Designing a minibinder against a SAICAR synthetase/ADE2 domain protein

The target is a SAICAR synthetase/ADE2 N-terminal domain-containing protein from Bilateria, possibly a single domain of it. Its site combines an exposed strand edge with a neighboring, largely nonpolar helical surface.

Target sequence: MLSKECDMIPIEWVTRRLATGSFLKRLSGVPKGYRFHPLKHETLYKDDANHNPHWSVGQIISAKFKYNDVLIGPTEVDIMTRTYILVSEVLEKIWASYNCVLVNMKIEFGVDRSRKTGS

Starting binder, 65 residues: MKVSRVEIYPREDNILSIDFFDADDDVIYTADIKPEDDEYYAELYDADGEFIFEANIKASLQELN

This is the structural model for those sequences.
């Protein structure tokens, strides 16, 4: 059993190591294939009609997403922020051992549907 | 809740576990990075060891020759 049933938070957590393709058109003065150090981080609200706009950490917190009595507040956002960056760096090293360069990574978090508070 | 340091431990079945510690060296949450086919996902657990979040991962890779 590989995964649990979860409610997905509509935020894309993105890291980028290399500047490629259409991303280059949004970054003035960045040469093709530029390697970011540290990793470039951004968070996007999933809204296809509005082209998934950038949201700050403050905007995510202010949205007060709530699933199964779990409020996605400052603590939860801090957990997710620290986790997605570290996961990206760890996996980058793993993929390098397979002779692969991680160009970018997109992570989406889901909340366990069976989670209850007040135990 | 502030993460002060982390420790990464290899486990069986190619799982990597991450412990997140506060300034008092108490584990405040953990994450397991798990392989699935040719990809990865992560599961996060609170200080009591109870599952709270999953992390679905999509990566863009370039192979080197």
């Amino acid at each position: 059993m590989l995964s649990k049933e979860c409610d997905m938070i509509p935020i894309e957590w993105v890291t980028r190591r290399l500047a490629t393709g259409s991303f280059l058109k949004r970054l003035s003065g960045v040469p093709k294939g530029y390697r970011f150090h540290p990793l470039k981080h951004e968070t996007l609200y999933k809204d296809d009609a509005n082209h998934n706009p950038h949201w700050s950490v403050g905007q995510i917190i202010s949205a007060k997403f709530k699933y199964n009595d779990v409020l996605i507040g400052p603590t939860e956002v801090d957990i997710m922020t620290r986790t997605y960056i570290l996961v990206s760096e760890v996996l980058e090293k793993i993929w390098a051992s397979y002779n692969c360069v991680l160009v970018n990574m997109k992570i989406e978090f889901g909340v366990d549907r069976s989670r209850k508070t007040g135990s | 809740m502030k993460v002060s340091r982390v420790e990464i431990y290899p486990r069986e079945d190619n799982i990597l576990s991450i412990d997140f510690f506060d300034a008092d060296d108490d584990v405040i949450y953990t994450a397991d990075i798990k392989p699935e086919d040719d990809e990865y996902y992560a599961e996060l657990y609170d200080a009591d060891g109870e599952f709270i979040f999953e992390a679905n991962i999509k990566a863009s890779l370039q192979e080197l020759n």

The binder's fifth strand pairs with the target's backbone between V101 and D112, while side chains from its sheet cover target residues from I79 to W95. All structures and outcomes here are predicted, not measured. Each trial makes replacements in the reference, the best binder so far, which is initially the starting design.

The first trial changes E to N at position 36, which has no stable target contact, and I to Q at position 52, which lies against target R115. On a budget reserved for improvements, does it qualify? It doesn't; predicted binding goes down. Q52 keeps the backbone hydrogen bond to target D112 but leaves R115. Isoleucine may suit the nonpolar stem of that arginine better, though either replacement could be responsible.

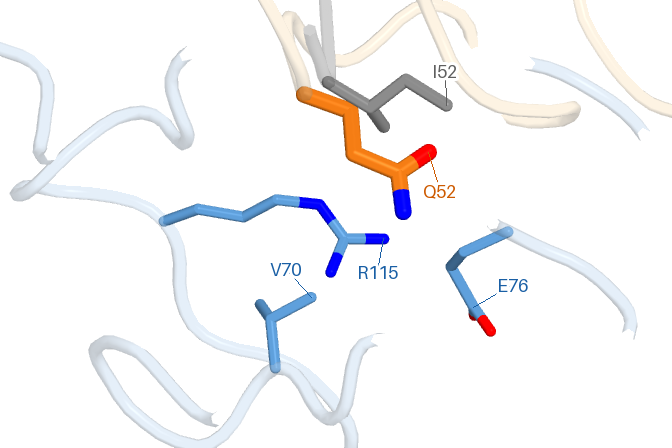
I to Q at position 52, with the old side chain gray, the new one orange, and target V70, E76 and R115 blue. In every panel, a dashed line is a polar contact in that particular model; the text counts only contacts that most of the models share.

Next come E to K at position 54, beside target C6 and G110, and Q to E at position 62, whose backbone pairs with target V101. Is this variant predicted to retain less affinity than the reference? No, it retains about the same. Both positions keep their backbone bonds, K54 loses its packing against G110, and E62 reaches target V103. The intact strand pairing may explain the tolerance.

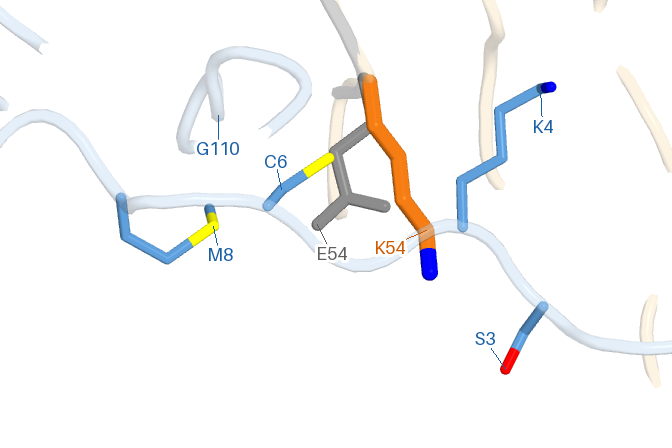
E to K at position 54, near target K4, C6 and G110.

Is there any benefit from L to A at position 44, which touches target T83 and F109, with S to Q at position 60, which pairs with target V103 and N104? None; the pair is a large predicted liability. Q60 adds a hydrogen bond to N104, but A44 loses both contacts and binder F53 shifts toward target I79 and F109. Shortening the leucine probably leaves a hole in the interface.

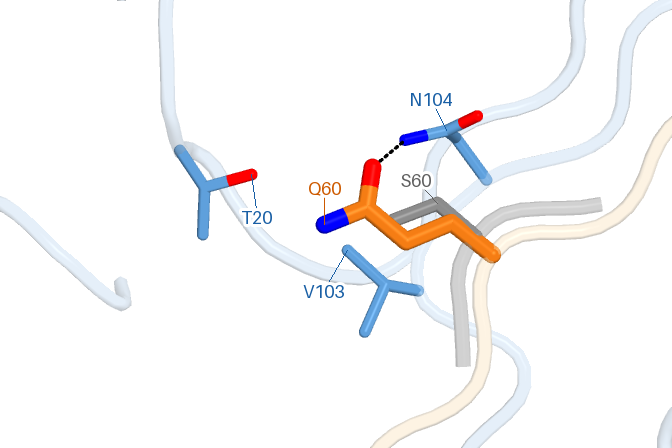
S to Q at position 60, near target T20, V103 and N104.

Binder F51 rests against target K4, C6 and D112, and binder E54 against target C6 and G110. Do F to I at position 51 and E to Q at position 54 qualify as an improvement? They don't; predicted binding is flat. I51 keeps only D112, while Q54 touches target S3, K4 and C6 and hydrogen-bonds to D112, perhaps making up for the missing ring.

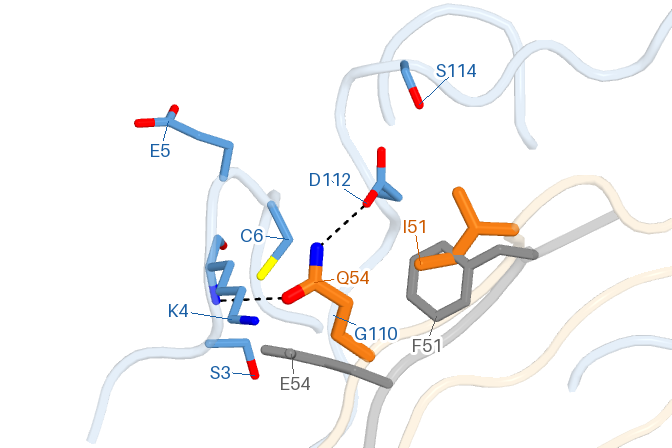
E to Q at position 54 and F to I at position 51, near target S3, K4, C6 and D112.

Take N to R at position 56 and Q to E at position 62, where the backbone pairs with target E108 and V101, respectively. Does the variant retain less affinity? Yes, it is predicted to retain less. Both backbone bonds persist, R56 touches target M8, and binder E43 gains a salt bridge to target K4. These contacts do not explain the decline.

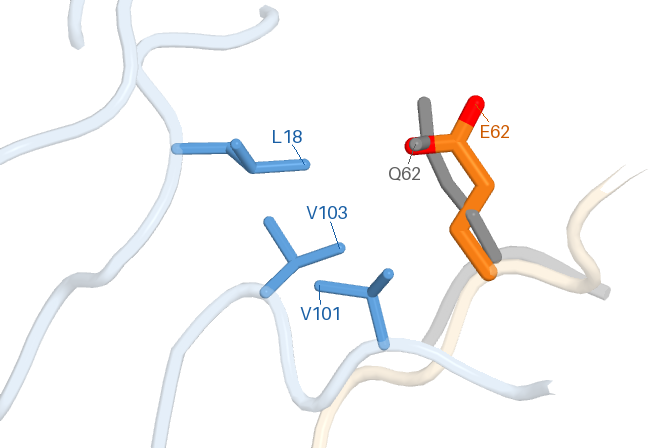
Q to E at position 62, near target L18, V101 and V103.

Does anything come of F to Y at position 20, which touches target L86, with F to L at position 51, which touches target K4, C6 and D112? Yes, a predicted binding benefit, and this becomes the reference. Y20 lies against target I79 and hydrogen-bonds to target T83, binder I8 picks up L86, and L51 keeps only D112. The added hydroxyl plausibly satisfies a polar spot on a greasy helix, although the two replacements are not tested separately.

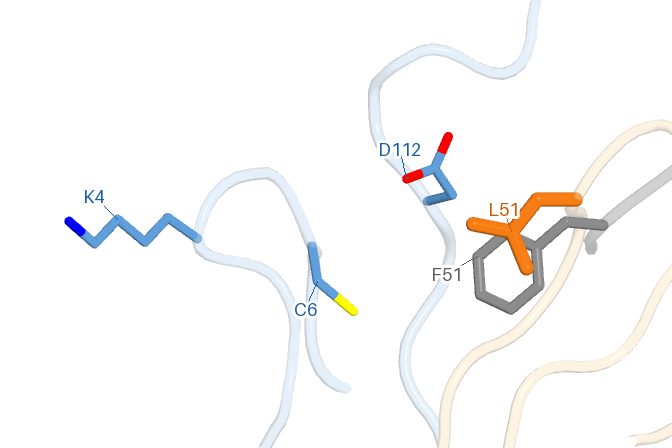
F to L at position 51, near target K4, C6 and D112.

In this reference, binder I8 touches target L86 and V90, A55 touches target F109, and I57 touches target M105 and I107. Would I to L at position 8, A to L at position 55 and I to G at position 57 earn a place in a tight budget? They wouldn't; predicted binding falls sharply. L55 adds I107, but L8 loses L86 and G57 only grazes the target. Glycine is the likeliest cause, since it removes a packing side chain and makes a strand more flexible.

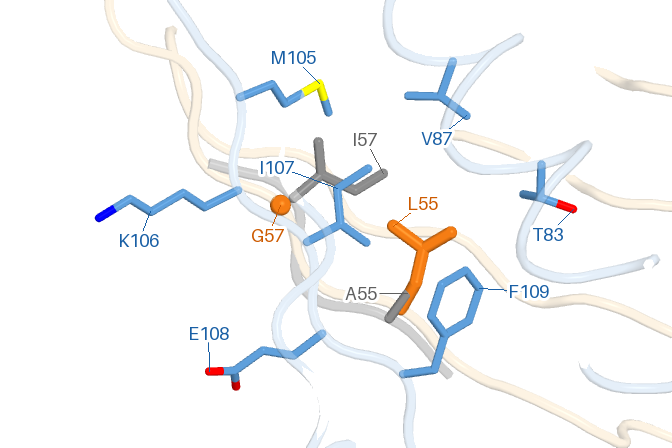
A to L at position 55 and I to G at position 57, near target M105, I107 and F109.

Consider I to R at position 33, which sits against target V87, and E to L at position 36, which hydrogen-bonds to the backbone of target M1. Is less affinity expected? Yes, far less. R33 merely brushes target Y98, L36 has no lasting contact, and binder V3 leaves target R82. A charged side chain probably fits poorly on the nonpolar patch around V87, and the lost hydrogen bond may add to the cost.

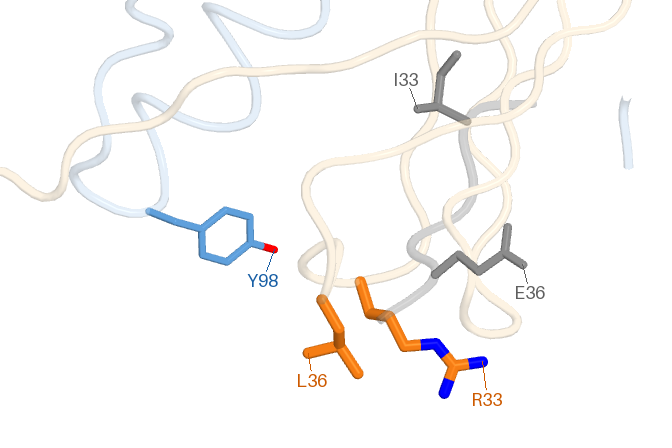
E to L at position 36 and I to R at position 33, with target Y98 and the old binder overlaid on the new pose.

Binder L51 touches target D112, I52 touches target R115, and F53 nestles among target I72, E76, M80 and V111. Is there any gain from L to F at position 51, I to L at position 52 and F to L at position 53? None; the set is a predicted liability. F51 adds a backbone hydrogen bond to R115, but L52 loses its backbone bond to D112 and L53 keeps only M80. This end of the strand appears to loosen.

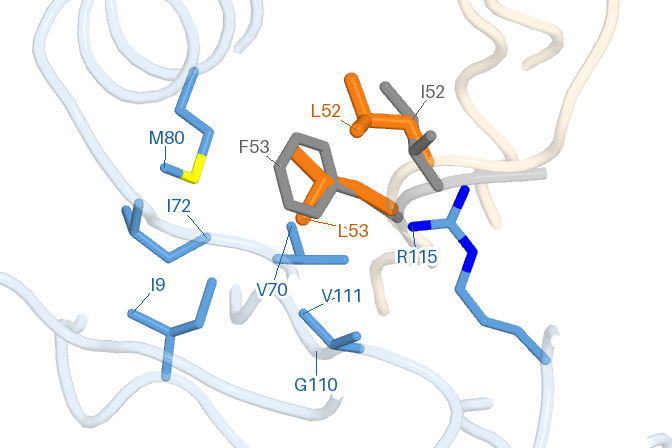
F to L at position 53 and I to L at position 52, near target I72, M80, V111 and R115.

Does Y to V at position 29, which touches target I79, qualify as an advance alongside F to L at position 53, in the pocket by target M80? It doesn't; computed binding stays about level. V29 scarcely reaches I79, and L53 again keeps only M80. The lost contacts do not explain this tolerance, which suggests that L53 alone does not account for the previous decline.

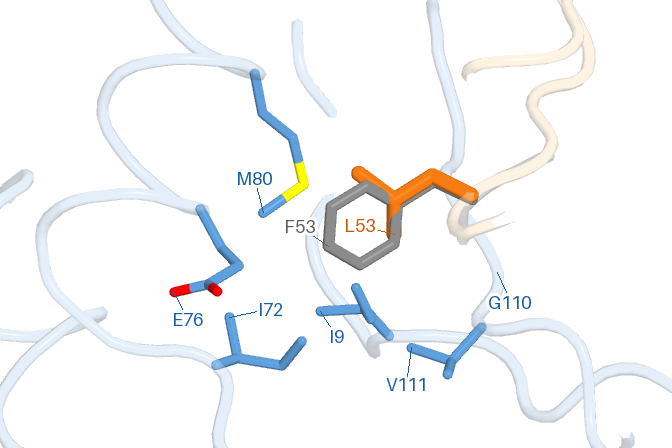
F to L at position 53, near target I72, E76, M80 and V111.

The next trial combines L to F at position 51, against target D112, with A to E at position 59 and N to R at position 65, which only skim the target around L102 and N99, respectively. Does it hold less predicted affinity? No, about the same. F51 adds target K4 and R115, and R65 makes no stable contact. E59 meets target L91, W95 and L102 and hydrogen-bonds to W95, but the cost of placing a charge among nonpolar residues may cancel that gain.

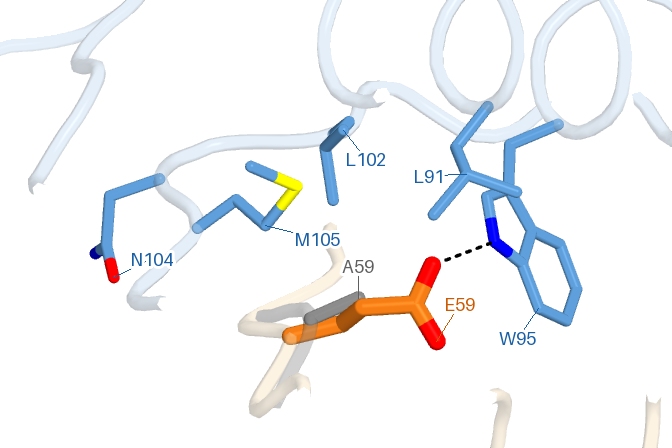
A to E at position 59, near target L91, W95 and L102.

Is there a benefit from Y to R at position 20, which engages target I79 and T83, with E to D at position 50, which brushes target R115? No, the pair is predicted to weaken binding. R20 still hydrogen-bonds to T83 but loses I79. D50 has no stable contact, and binder D46 loses its salt bridge to R115. A hydrogen bond at position 20 may be worth less without the aromatic ring.

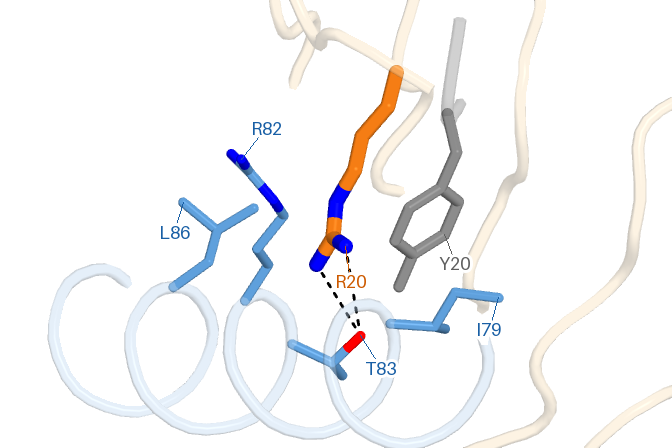
Y to R at position 20, near target I79, R82, T83 and L86.

Binder Y40 touches target L91 and hydrogen-bonds to target W95, I52 engages target D112 and R115, and S60 pairs with target V103 and N104. If only gains count, do Y to F at position 40, I to L at position 52 and S to D at position 60 qualify? They don't; modelled binding is flat. F40 covers L91 and W95, suggesting that the hydroxyl is dispensable here. L52 loses the D112 backbone bond but reaches target V70, and D60 adds a hydrogen bond to N104.

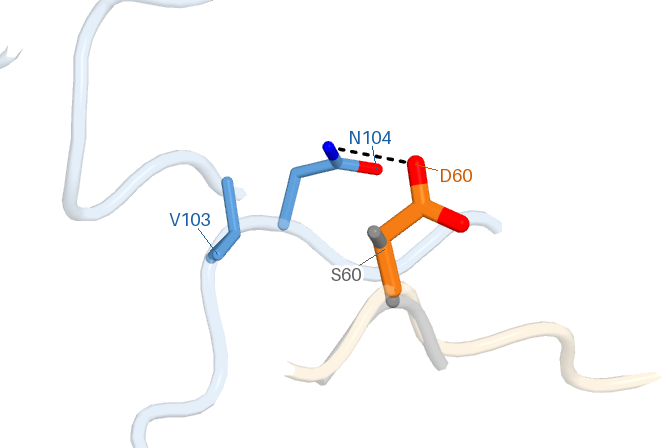
S to D at position 60, near target V103 and N104.

Now take Y to F at position 20, which engages target I79 and T83, N to K at position 56, beside target L2 and E108, and Q to E at position 62, opposite target V101. Does the variant retain less affinity? Yes, the prediction is lower. K56 forms a salt bridge with E108, but F20 loses I79 and the hydrogen bond to T83. That fits a useful role for the tyrosine hydroxyl without isolating it.

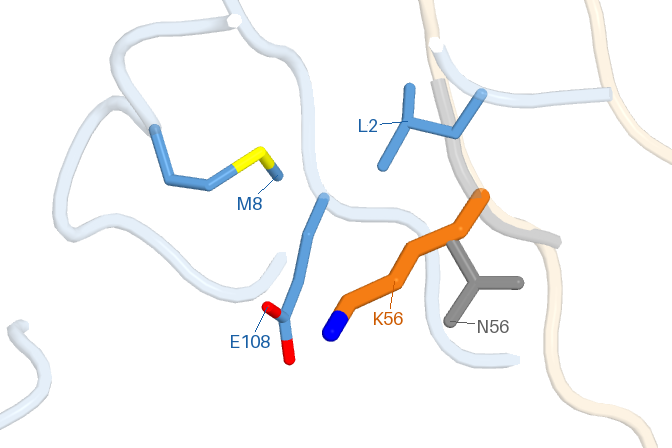
N to K at position 56, near target L2, M8 and E108.

Binder Y29 touches target I79, L51 touches target D112, and L61 touches target W95 and L102. Is anything gained by Y to E at position 29, L to R at position 51 and L to Y at position 61? Nothing; together they are a predicted liability. R51 forms a salt bridge with D112, E29 stays against I79, and Y61 trades L102 for target C100. A charge beside isoleucine, or a bulky ring where leucine fits, may outweigh the new bridge.

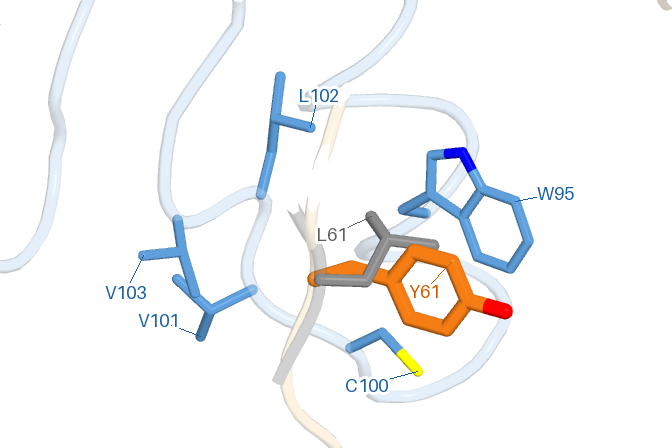
L to Y at position 61, near target W95, C100 and L102.

Binder E54 hydrogen-bonds to the backbone of target S3 but lies near the like charge of target D112, while binder S60 and Q62 pair with the target strand. Do E to K at position 54, S to N at position 60 and Q to Y at position 62 qualify as an improvement? They do; predicted binding goes up, and this becomes the reference. K54 forms salt bridges with target E5 and D112, N60 rests against target V103, and Y62 keeps its backbone bond. Turning repulsion into attraction is a plausible reason. However, K54 makes neither bridge and brings no gain in the earlier trial with E62, so its context probably matters.

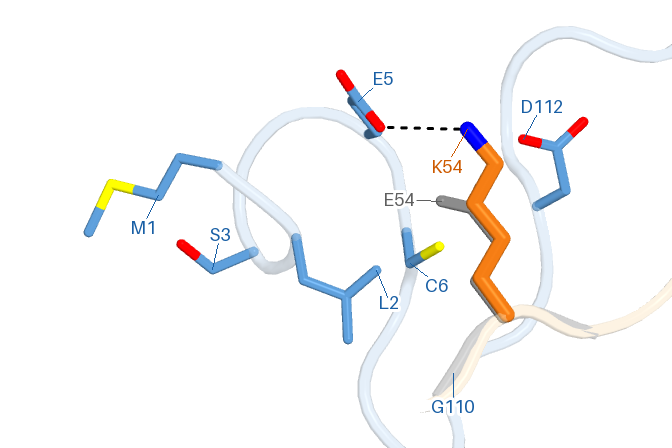
E to K at position 54, near target L2, E5, C6 and D112.

Binder N56 meets target L2 and E108, E63 touches target C100, and L64 covers target N99 and V101. With N to K at position 56, E to R at position 63 and L to N at position 64, is less affinity expected? No, about the same, so the reference stands. K56 forms a salt bridge with E108 and R63 hydrogen-bonds to the backbone of target Y98, while N64 keeps only its backbone bond. The polar gains may just balance the lost packing.

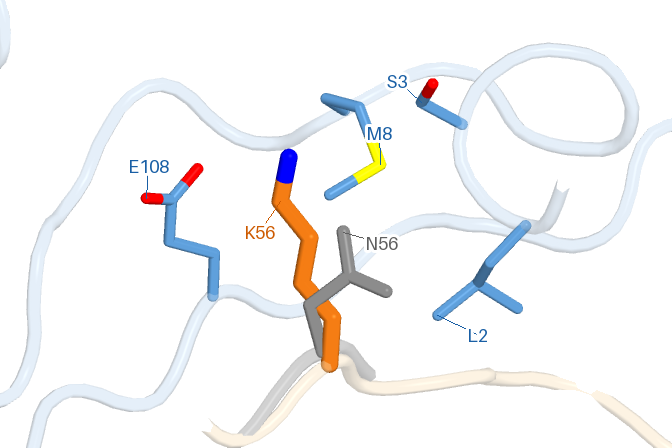
N to K at position 56, near target L2, S3, M8 and E108.

The best design overall carries F to Y at position 20, F to L at position 51, E to K at position 54, S to N at position 60 and Q to Y at position 62. It is predicted to bind better than the start, with a confidently modelled interface.

Final binder: MKVSRVEIYPREDNILSIDYFDADDDVIYTADIKPEDDEYYAELYDADGELIFKANIKANLYELN

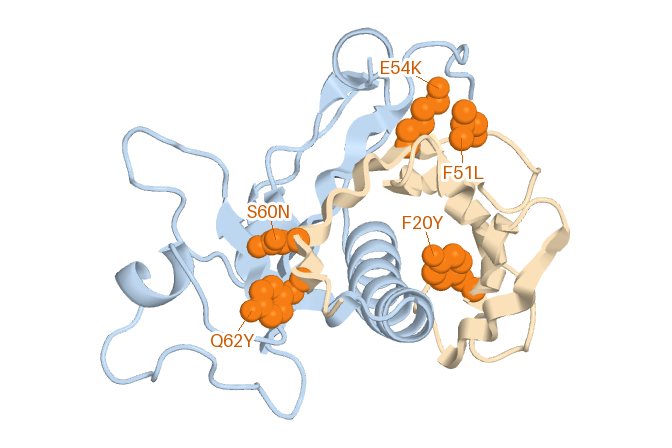
The final complex, with the target pale blue, the binder pale orange, and side chains that differ from the start as orange spheres.

What does this target want from a binder? The predictions favor backbone pairing from binder positions 52 to 64 along the target's edge from D112 to N99, supported by nonpolar side chains. These include I33 on target V87, L44 on target F109, I57 on target M105 and I107, and both L61 and an aromatic ring at position 40 on target W95. They also favor tyrosine at position 20, offering a ring to target I79 and a hydroxyl to target T83, and lysine at position 54 near target E5 and D112, at least alongside binder N60 and Y62. Binder positions 51 and 60 accept several side chains.

The largest predicted losses accompany shrinking binder L44 or I57 or putting a charge at position 33, so those are the changes to avoid, although each is tested only with other replacements. An extra salt bridge or hydrogen bond is no assurance of a gain, and the predictions favor adding one only while the nonpolar core stays filled.